# Mutating an antibody Fv against a DUF4325 domain-containing protein

The target is a DUF4325 domain-containing protein from Hyphomicrobiales.

Target sequence: MRTLSIATDFSRYPGPRYRRNGEFSGQAFREEKLIPALKEVQASGEVLIVILDDVAGYGSSFLEEAFGGLIREGFSEADLKRHLRIEAHTSRFKHHKKRAETYVADAAARSLLPKP

Starting Fv, numbered sequentially along each chain: VH: EVQLVESGGGLVQPGGSLRLSCAASGFTFSSSFMNWVRQAPGKGLEWVGEIATSTLSYTTHYAESVKGRFTISRDDSKNSLYLQMNSLKTEDTAVYYCARPGYFLDLSSGYETQMAPWGQGTTVTVSS VL: DIVMTQTPLSLSVTPGQPASISCKSSQSGVNGGGKLNVNWVLQKPGQSPQRLIYENSDRVSGVPDRFSGSGSGTDFTLKISRVEAEDVGVYYCMQNDDLLTFGQGTKLEIK

Predicted structure:
């Protein structure tokens, strides 16, 4: 079991969607922290726990790019259910867990449609 | 707190060269993509180019109208952005701004965004 | 490149009346991300541009709540519920999800 805390391992001030948009983006988190850790736990058969607590806050674009972006990068929803847990331990962050999980499901649904 | 201050503008003849500077403060410059944007007299905003961070090897991109003539560089140790302009044309006459896209959100205590993604600009006049 | 097309290009408004500015993008998002993040910028006479709205609908701190942004897909709108004299200037939509591009600008004047 491996733990990845956004607050301590990335930033207390998560930012916009893409690196081009600004600092501490969802793209940067996904590419620099999330995907590497997720690949390691897939290889070892473990579970990655991503902790959302203790940041100043999250915008929808950050969460959608970080987690919905996993689907776009080729992870299946089934693989994510097997190897990824998104956790929020305090009530202040509980809705961000639900948002992140919804973004994964929505991205998976969109992956079944033609691109515009 | 966040400040971007452009300098180095002036009057120059067609075919000449000029180097603009942008001094940054109040944010982590080295972690931010930086852009040059210009505005010709009485015209709208026009993107000139961008430069990425060291982790992306300072990759640059340019508007077609300036490609091959302008070069963007940065010095992260000095929190400075530069625009080298060569082979200047009269249509390069504009106010030049440095701009950064960066911000952060504080959803737990309210929203905080950095208000000034733009400097005050420096004027470049290219005329005979 | 993502082209941003603004309408109208000029707008004359009686103080206290609403105003609406439309922005259309040539594509709805990049890298399969689902939506384009549009910013709205105001350039008041003699000043540098200032961001009003980011991520389609979020106001920058200190921006009055009479400004609101909306939109999805390729259609985005800035609304001013009650125009005041201090709102004069040129409004631009812009995106930075791909290389930075701007709409043509909408000049807002008080009638």
């Amino acid at each position: 079991m491996r733990t990845l805390s956004i607050a301590t391992d990335f930033s207390r001030y998560p930012g916009p969607r893409y690196r081009r948009n600004g600092e501490f983006s969802g793209q940067a988190f996904r590419e620099e922290k999330l995907i590497p850790a997720l690949k390691e736990v897939q290889a070892s058969g473990e579970v990655l726990i991503v902790i959302l607590d203790d940041v100043a806050g999250y915008g929808s674009s950050f969460l959608e790019e970080a987690f919905g972006g996993l689907i776009r990068e080729g992870f299946s929803e089934a693989d994510l259910k097997r190897h990824l847990r998104i956790e929020a331990h305090t009530s202040r962050f509980k809705h961000h867990k639900k948002r992140a999980e919804t973004y994964v499901a929505d991205a998976a649904a969109r992956s079944l449609l033609p691109k515009p | 707190e966040v400040q971007l201050v452009e300098s180095g503008g002036g009057l120059v003849q067609p075919g000449g060269s000029l180097r603009l500077s942008c001094a940054a403060s109040g944010f982590t410059f080295s972690s931010s993509f930086m852009n040059w944007v210009r505005q010709a007299p009485g015209k709208g905003l026009e993107w000139v180019g961008e430069i990425a961070t060291s982790t992306l090897s300072y990759t640059t991109h340019y508007a077609e109208s300036v490609k091959g003539r302008f070069t963007i560089s940065r010095d992260d140790s000095k929190n400075s952005l530069y625009l080298q302009m060569n082979s200047l044309k009269t249509e390069d006459t504009a106010v030049y701004y440095c701009a950064r896209p960066g911000y952060f959100l504080d959803l737990s205590s309210g929203y905080e965004t950095q208000m000034a993604p733009w400097g005050q600009g420096t004027t470049v006049t290219v005329s005979s | 490149d993502i082209v941003m097309t603004q309408t109208p290009l000029s707008l004359s408004v009686t103080p206290g009346q609403p105003a609406s500015i439309s922005c259309k993008s040539s594509q709805s998002g990049v890298n399969g991300g689902g939506k384009l993040n549009v910013n709205w910028v105001l350039q008041k006479p003699g000043q540098s541009p200032q961001r009003l709205i980011y991520e389609n609908s979020d106001r920058v701190s200190g921006v009055p709540d009479r400004f609101s942004g909306s939109g999805s897909g390729t259609d985005f709108t800035l609304k001013i519920s009650r125009v005041e004299a201090e709102d004069v200037g040129v409004y631009y939509c812009m995106q930075n999800d791909d290389l930075l591009t701007f709409g043509q600008g909408t000049k807002l004047e008080i009638k």

The structures and binding effects described here, however plausible, are computed predictions rather than measurements.

1. The starting design serves as the first baseline, and the first candidate adds light-chain N37T and E55F. N37, in CDR-L1, grazes target R17 and S61, while E55, in CDR-L2, hydrogen-bonds to target S61. Against the baseline, predicted binding is far worse, and the mutations are dropped. The candidate has no reliable modelled pose. Phenylalanine cannot make the glutamate's hydrogen bond, which may matter, but either mutation could be responsible.

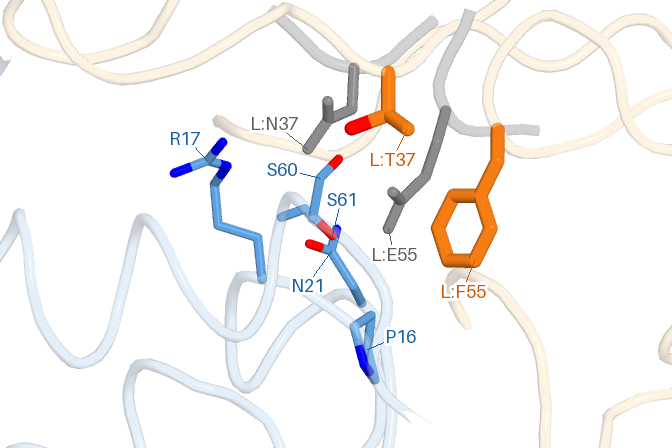
Light-chain E55F and N37T near target P16, R17 and S61, with old side chains gray, new ones orange and target residues blue. Throughout, dashed lines are the polar contacts of just the one model drawn; the discussion ignores those that don't recur across predictions.

2. Light-chain N37D is paired with light-chain N96D. N37 lies beside target R17 and S61; N96, in CDR-L3, rests against target R20, hydrogen-bonds to its backbone, and uses its own backbone to bond to target N21. The predicted effect is to weaken binding, so the baseline stands. New contacts cannot be assigned with confidence. One possibility is that aspartate, lacking an amide donor, cannot keep the bond to the target R20 backbone.

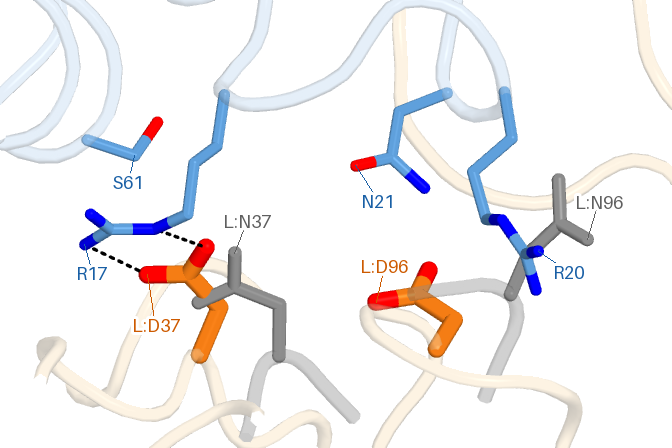
Light-chain N96D and N37D with target R17, R20, N21 and S61.

3. Light-chain G34T and N37D both alter CDR-L1, where G34 has no steady target contact and N37 only brushes target R17 and S61. This candidate is predicted to associate with the target more readily, and it becomes the baseline. T34 lies against target R110, while D37 forms a salt bridge with target R17 and a hydrogen bond to target S61. Either mutation could contribute. Since N37D is accommodated here, N96D becomes the likelier liability in candidate 2.

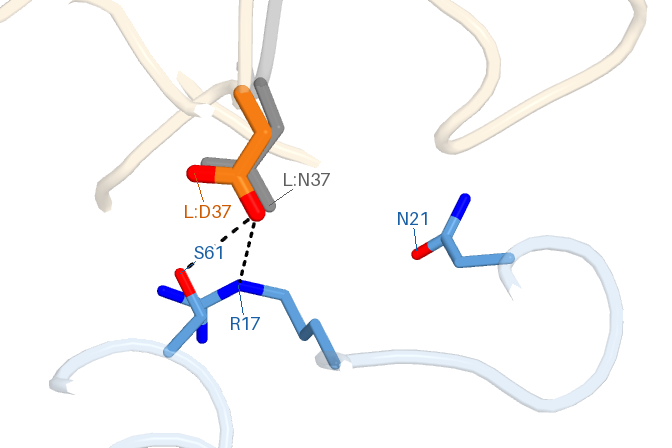
Light-chain N37D with target R17, N21 and S61.

4. This candidate carries light-chain K35R in CDR-L1 and L99I in CDR-L3. K35 sits near the similarly charged target R17, and L99 just reaches target R20. With these mutations, the Fv is predicted to bind less tightly, and neither is kept. R35 hydrogen-bonds to target S60 but remains close to target R17, while I99 stays peripheral. Light-chain N96 loses its bond to the target R20 backbone, a plausible cost with no relief of the charge repulsion.

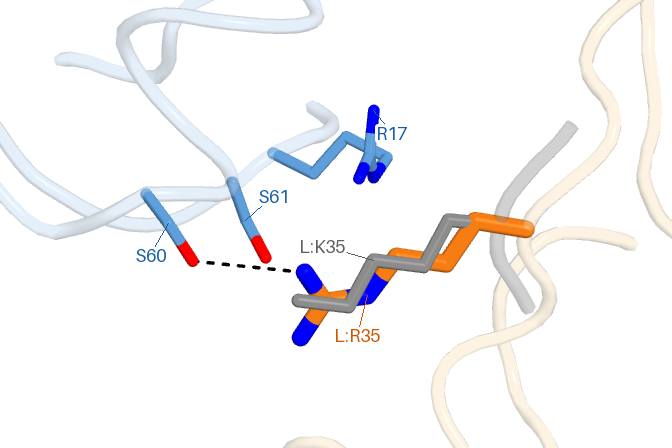
Light-chain K35R beside target R17, S60 and S61.

5. Light-chain N31D alters a CDR-L1 residue that skims target R72, and light-chain N96S alters the asparagine engaging target R20 and N21. The computed comparison comes out worse, leaving the baseline unchanged. D31 remains marginal. S96 hydrogen-bonds to target N21 but gives up target R20. That loss may outweigh the new contacts of heavy-chain Y111 with target G57 and light-chain T34 with target E64.

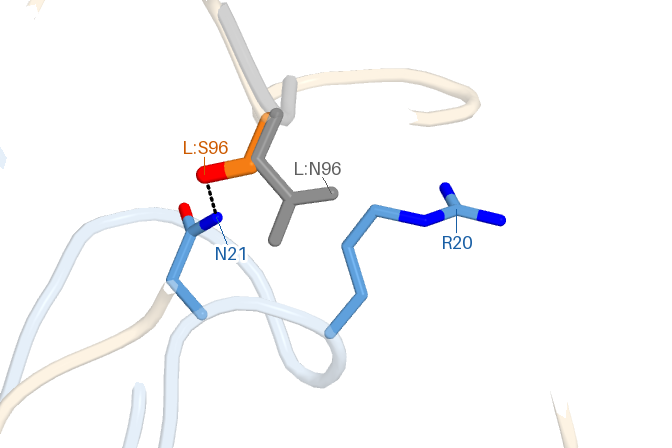
Light-chain N96S with target R20 and N21.

6. Heavy-chain Y103H accompanies light-chain E55D. Y103, in CDR-H3, lies against target P16 and shares a backbone hydrogen bond with target N21; E55 bonds to target S61. Together the mutations weaken predicted binding and are set aside. Both new residues preserve these interactions, so the contacts do not explain the result.

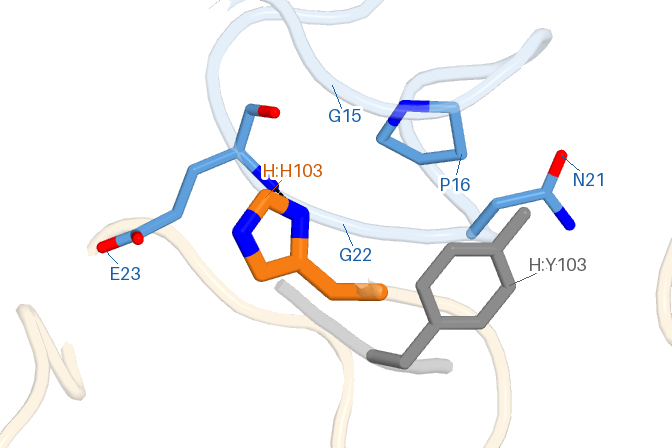
Heavy-chain Y103H near target G15, P16, N21, G22 and E23.

7. Light-chain D98R and L99G replace neighbouring CDR-L3 residues that touch target R20 only lightly. The candidate is expected to associate far less readily than the baseline and is discarded. Both positions remain peripheral, but contacts shift elsewhere. Heavy-chain P101 meets target R20 and N21, and light-chain N31 meets target R72, while heavy-chain Y103 loses its backbone bond to target N21 and light-chain T34 leaves target R110. Positive charge near an arginine, or glycine's flexibility, may unsettle the loop.

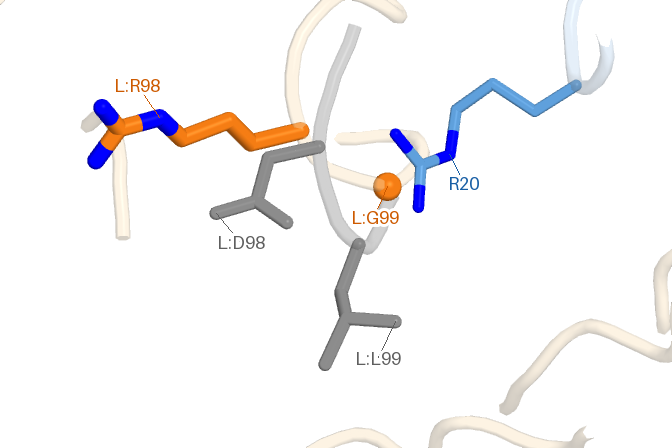
Light-chain D98R and L99G beside target R20.

8. Heavy-chain T28H is combined with light-chain E55H. T28, in CDR-H1, grazes target E23, and E55 hydrogen-bonds to target S61. In the prediction, this Fv binds far less tightly, so the baseline holds. No dependable pose emerges. Another decline involving light-chain E55 suggests that glutamate's reach and charge suit this site, although a second mutation has accompanied each replacement.

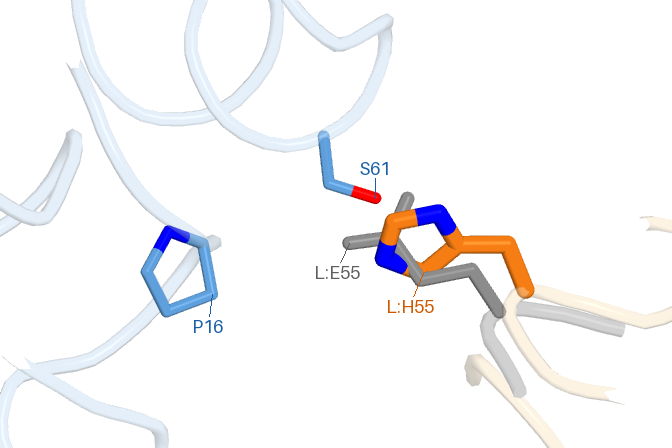
Light-chain E55H, laid onto the baseline's pose, with target P16 and S61.

9. Light-chain D37E lengthens the side chain that pairs with target R17 and bonds to target S61, while light-chain D97W replaces a CDR-L3 residue resting on target Y18. Relative to the baseline, modelled binding is far worse, and the pair is dropped. The complex is too uncertain to reveal new contacts. Tryptophan may be too bulky here, or the longer acid may fit poorly.

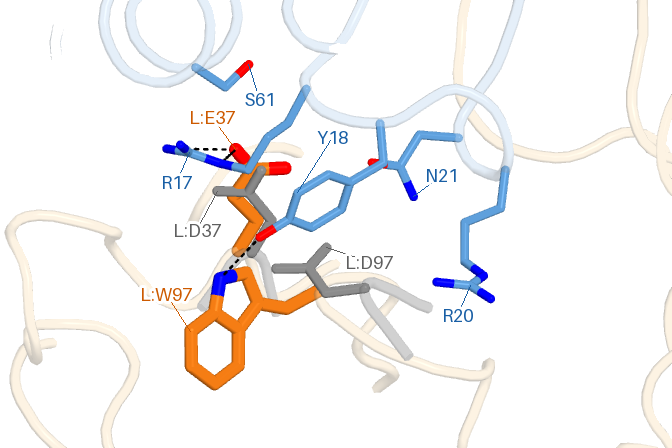
Light-chain D97W and D37E with target R17, Y18, R20, N21 and S61.

10. Heavy-chain L105Y comes with light-chain N96Q. L105, in CDR-H3, contacts target Y13, and N96 engages target R20 and N21. Their expected effect is weaker binding, so neither is retained. Y105 reaches target A56 as well as Y13, but Q96 keeps only its backbone bond to target N21, and heavy-chain Y103 loses its own bond to that residue. Both serine and glutamine at light-chain position 96 thus forfeit target R20, suggesting that asparagine's geometry matters.

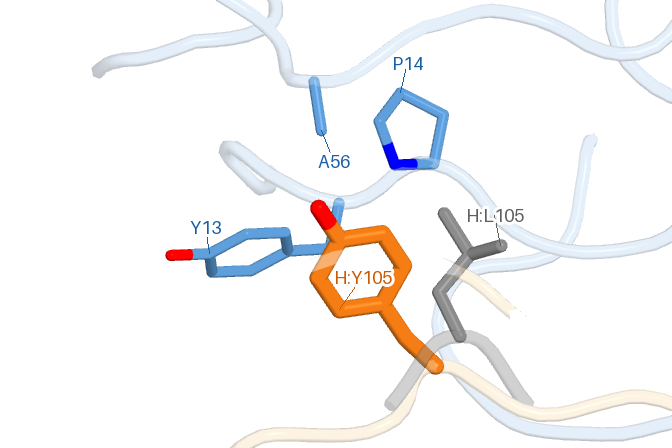
Heavy-chain L105Y with target Y13, P14 and A56.

11. Heavy-chain F33Y is paired with light-chain D37Q. F33, in CDR-H1, lies against target R19 and R20; D37 has a salt bridge to target R17 and a hydrogen bond to target S61. The candidate is predicted to associate more readily than the baseline and replaces it. Y33 preserves the ring's contacts, while Q37 rests against target R17 and hydrogen-bonds to it and to target N21. Heavy-chain L56 gains target R19, and light-chain T34 leaves target R110. A neutral amide apparently can stand in for the salt bridge, though the gain cannot be assigned to either mutation alone.

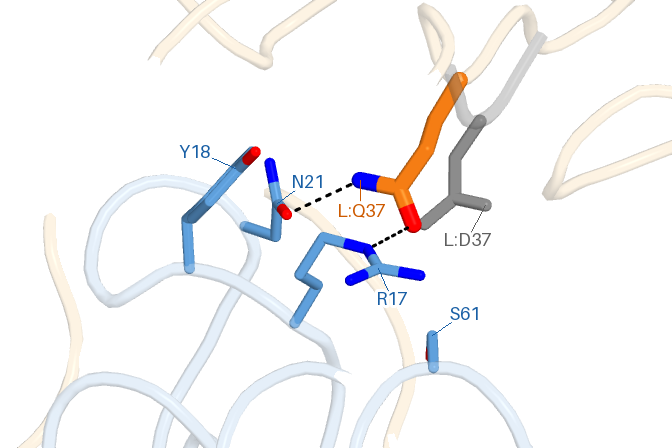
Light-chain D37Q with target R17, Y18, N21 and S61.

12. Heavy-chain L56W enlarges a CDR-H2 residue in contact with target R19, and light-chain D98N removes a charge at the edge of target R20. With these mutations, the Fv is expected to bind far less tightly, and the baseline remains. Its placement on the target is uncertain. Crowding by tryptophan and reduced attraction to the target's arginines are both possible causes.

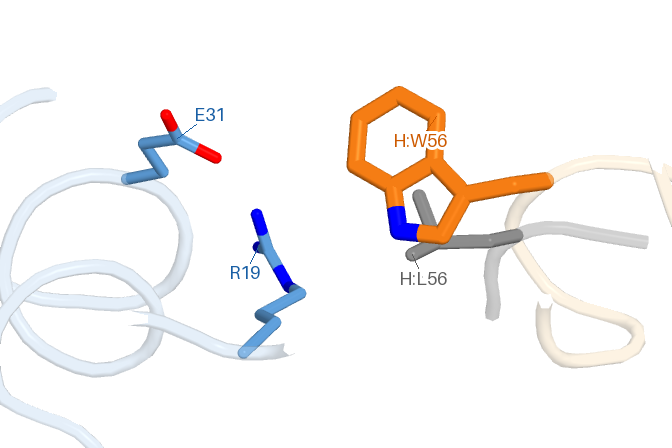
Heavy-chain L56W near target R19 and E31.

13. Heavy-chain Y103I and L105Y change CDR-H3 residues that currently lie against target P16 and P14, respectively. Predicted binding is about equivalent to that of the baseline, which is retained. I103 trades the proline contact for a backbone hydrogen bond with target N21, and Y105 covers target P14 and G15. These positions may be tolerant, or a gain at one may offset a loss at the other.

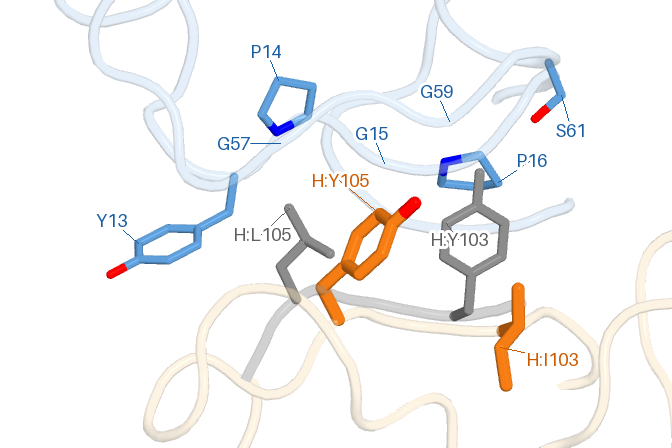
Heavy-chain L105Y and Y103I near target Y13, P14, G15 and P16.

14. Heavy-chain R100F accompanies light-chain E55R. R100, in CDR-H3, forms a salt bridge with target E23, and E55 bonds to target S61. The pair weakens computed binding and is not carried forward. F100 settles against target G22, while R55 finds no steady partner. The lost polar interactions probably outweigh the new contact of heavy-chain T28 with target E23 and a new salt bridge from light-chain D98 to target R20.

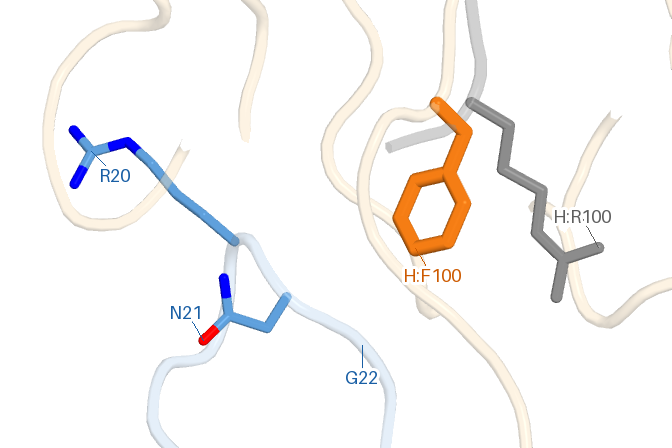
Heavy-chain R100F with target R20, N21 and G22, with the baseline laid onto the candidate's pose.

15. Light-chain T34G and K35P alter adjacent CDR-L1 positions. T34 brushes target R17, E64 and R72, and K35 now has no steady target contact. This candidate is predicted to associate more readily and becomes the baseline. The restored G34 hydrogen-bonds through its backbone to target Y18, P35 grazes target R17, E64 and R72, and heavy-chain S31 gains a hydrogen bond to target E23. Meanwhile, heavy-chain L56 leaves target R19, light-chain V30 leaves target Y18, and light-chain Q37 loses its bond to target N21. The glycine–proline pair may favor a useful turn while removing positive charge near target arginines.

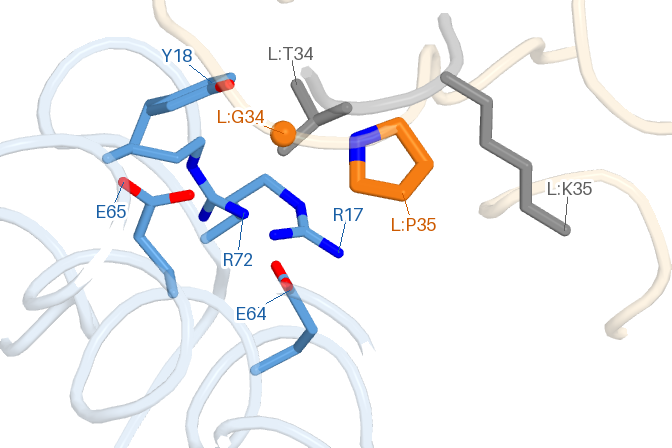
Light-chain T34G and K35P with target R17, Y18, E64, E65 and R72.

16. Heavy-chain Y111N is combined with light-chain P35Y. Y111, in CDR-H3, covers target G57 and hydrogen-bonds to the backbone of target Y58 and G59; P35 skims target R17, E64 and R72. The Fv is predicted to bind far less tightly, and both mutations are dropped. N111 has no steady target contact. Y35 presses against target R17, E64 and R110, and its loop changes partners: light-chain G34 loses its bond to target Y18, light-chain V30 regains contact there, and light-chain Q37 switches its bond from target R17 to N21. Losing the heavy-chain tyrosine, disturbing CDR-L1, or both could explain the decline.

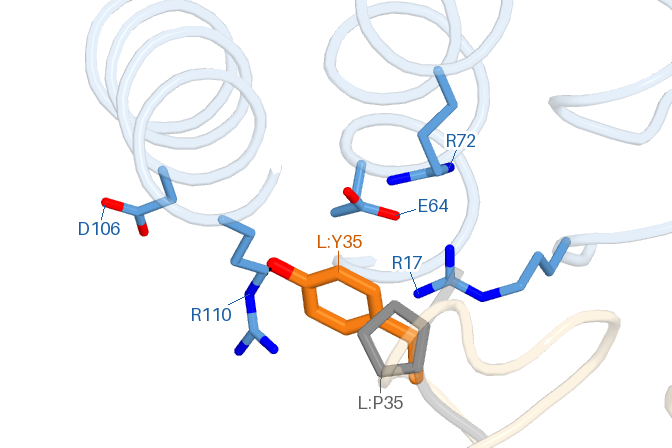
Light-chain P35Y with target R17, E64, R72, D106 and R110.

17. Heavy-chain L107P comes with light-chain G34T. L107, in CDR-H3, rests on target Y13, and the G34 backbone bonds to target Y18. Compared with the baseline, predicted binding is worse, so neither is kept. P107 still contacts target Y13, and T34 also hydrogen-bonds to target Y18. The contacts lost in candidate 15 return, but heavy-chain S31 loses its bond to target E23. The contacts give no clear explanation, although both mutations restrict backbone freedom and might strain these loops.

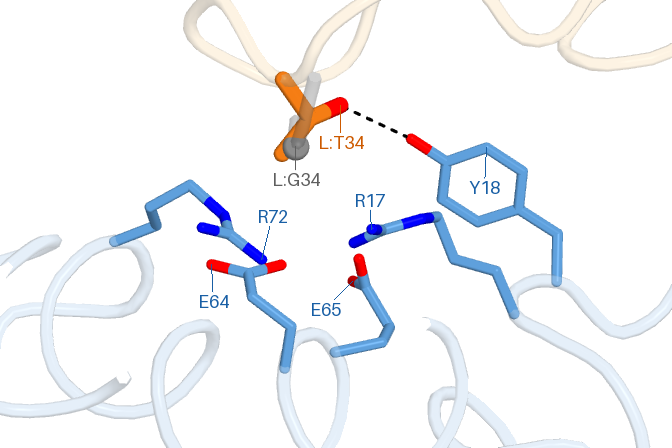
Light-chain G34T with target R17, Y18, E64, E65 and R72.

The best design overall is candidate 15, predicted to bind far better than the start. It carries heavy-chain F33Y and light-chain N37Q and K35P, with light-chain position 34 back at glycine.

Final sequence: VH: EVQLVESGGGLVQPGGSLRLSCAASGFTFSSSYMNWVRQAPGKGLEWVGEIATSTLSYTTHYAESVKGRFTISRDDSKNSLYLQMNSLKTEDTAVYYCARPGYFLDLSSGYETQMAPWGQGTTVTVSS VL: DIVMTQTPLSLSVTPGQPASISCKSSQSGVNGGGPLQVNWVLQKPGQSPQRLIYENSDRVSGVPDRFSGSGSGTDFTLKISRVEAEDVGVYYCMQNDDLLTFGQGTKLEIK

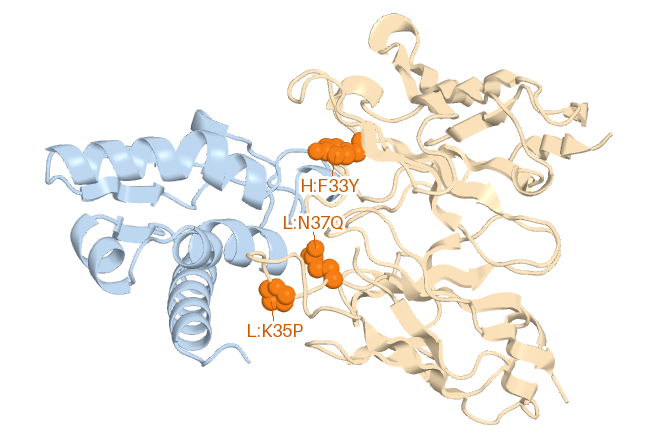
The final complex, with the target pale blue, the binder pale orange and side chains that differ from the start as orange spheres.

The predictions favor a binder that surrounds target R17 through N21 with closely fitted polar and aromatic groups, although paired mutations make each position's preference an inference. On the light chain, this means asparagine at 96 for target R20 and N21, a hydrogen-bonding residue such as glutamine at 37 for target R17, and compact D97 and the G34–P35 pair near target Y18. On the heavy chain, it means an aromatic ring at 33 against target R19 and R20, with the acidic E50, never varied here, pairing with target R20.

Around this center, the predictions favor light-chain glutamate at 55 for target S61, heavy-chain S31 and R100 near target E23, and heavy-chain tyrosine at 111 along the backbone of target G57 to G59. Heavy-chain positions 103, 105 and 107 suit hydrophobic or aromatic side chains over target Y13 to P16, with some latitude in shape.

The changes to avoid are those that accompany weaker predicted binding: replacing light-chain E55 or N96, even conservatively, removing the heavy-chain Y111 ring, placing arginine at light-chain 35 or 98 near the target's own arginines, and introducing tryptophan at heavy-chain 56 or light-chain 97.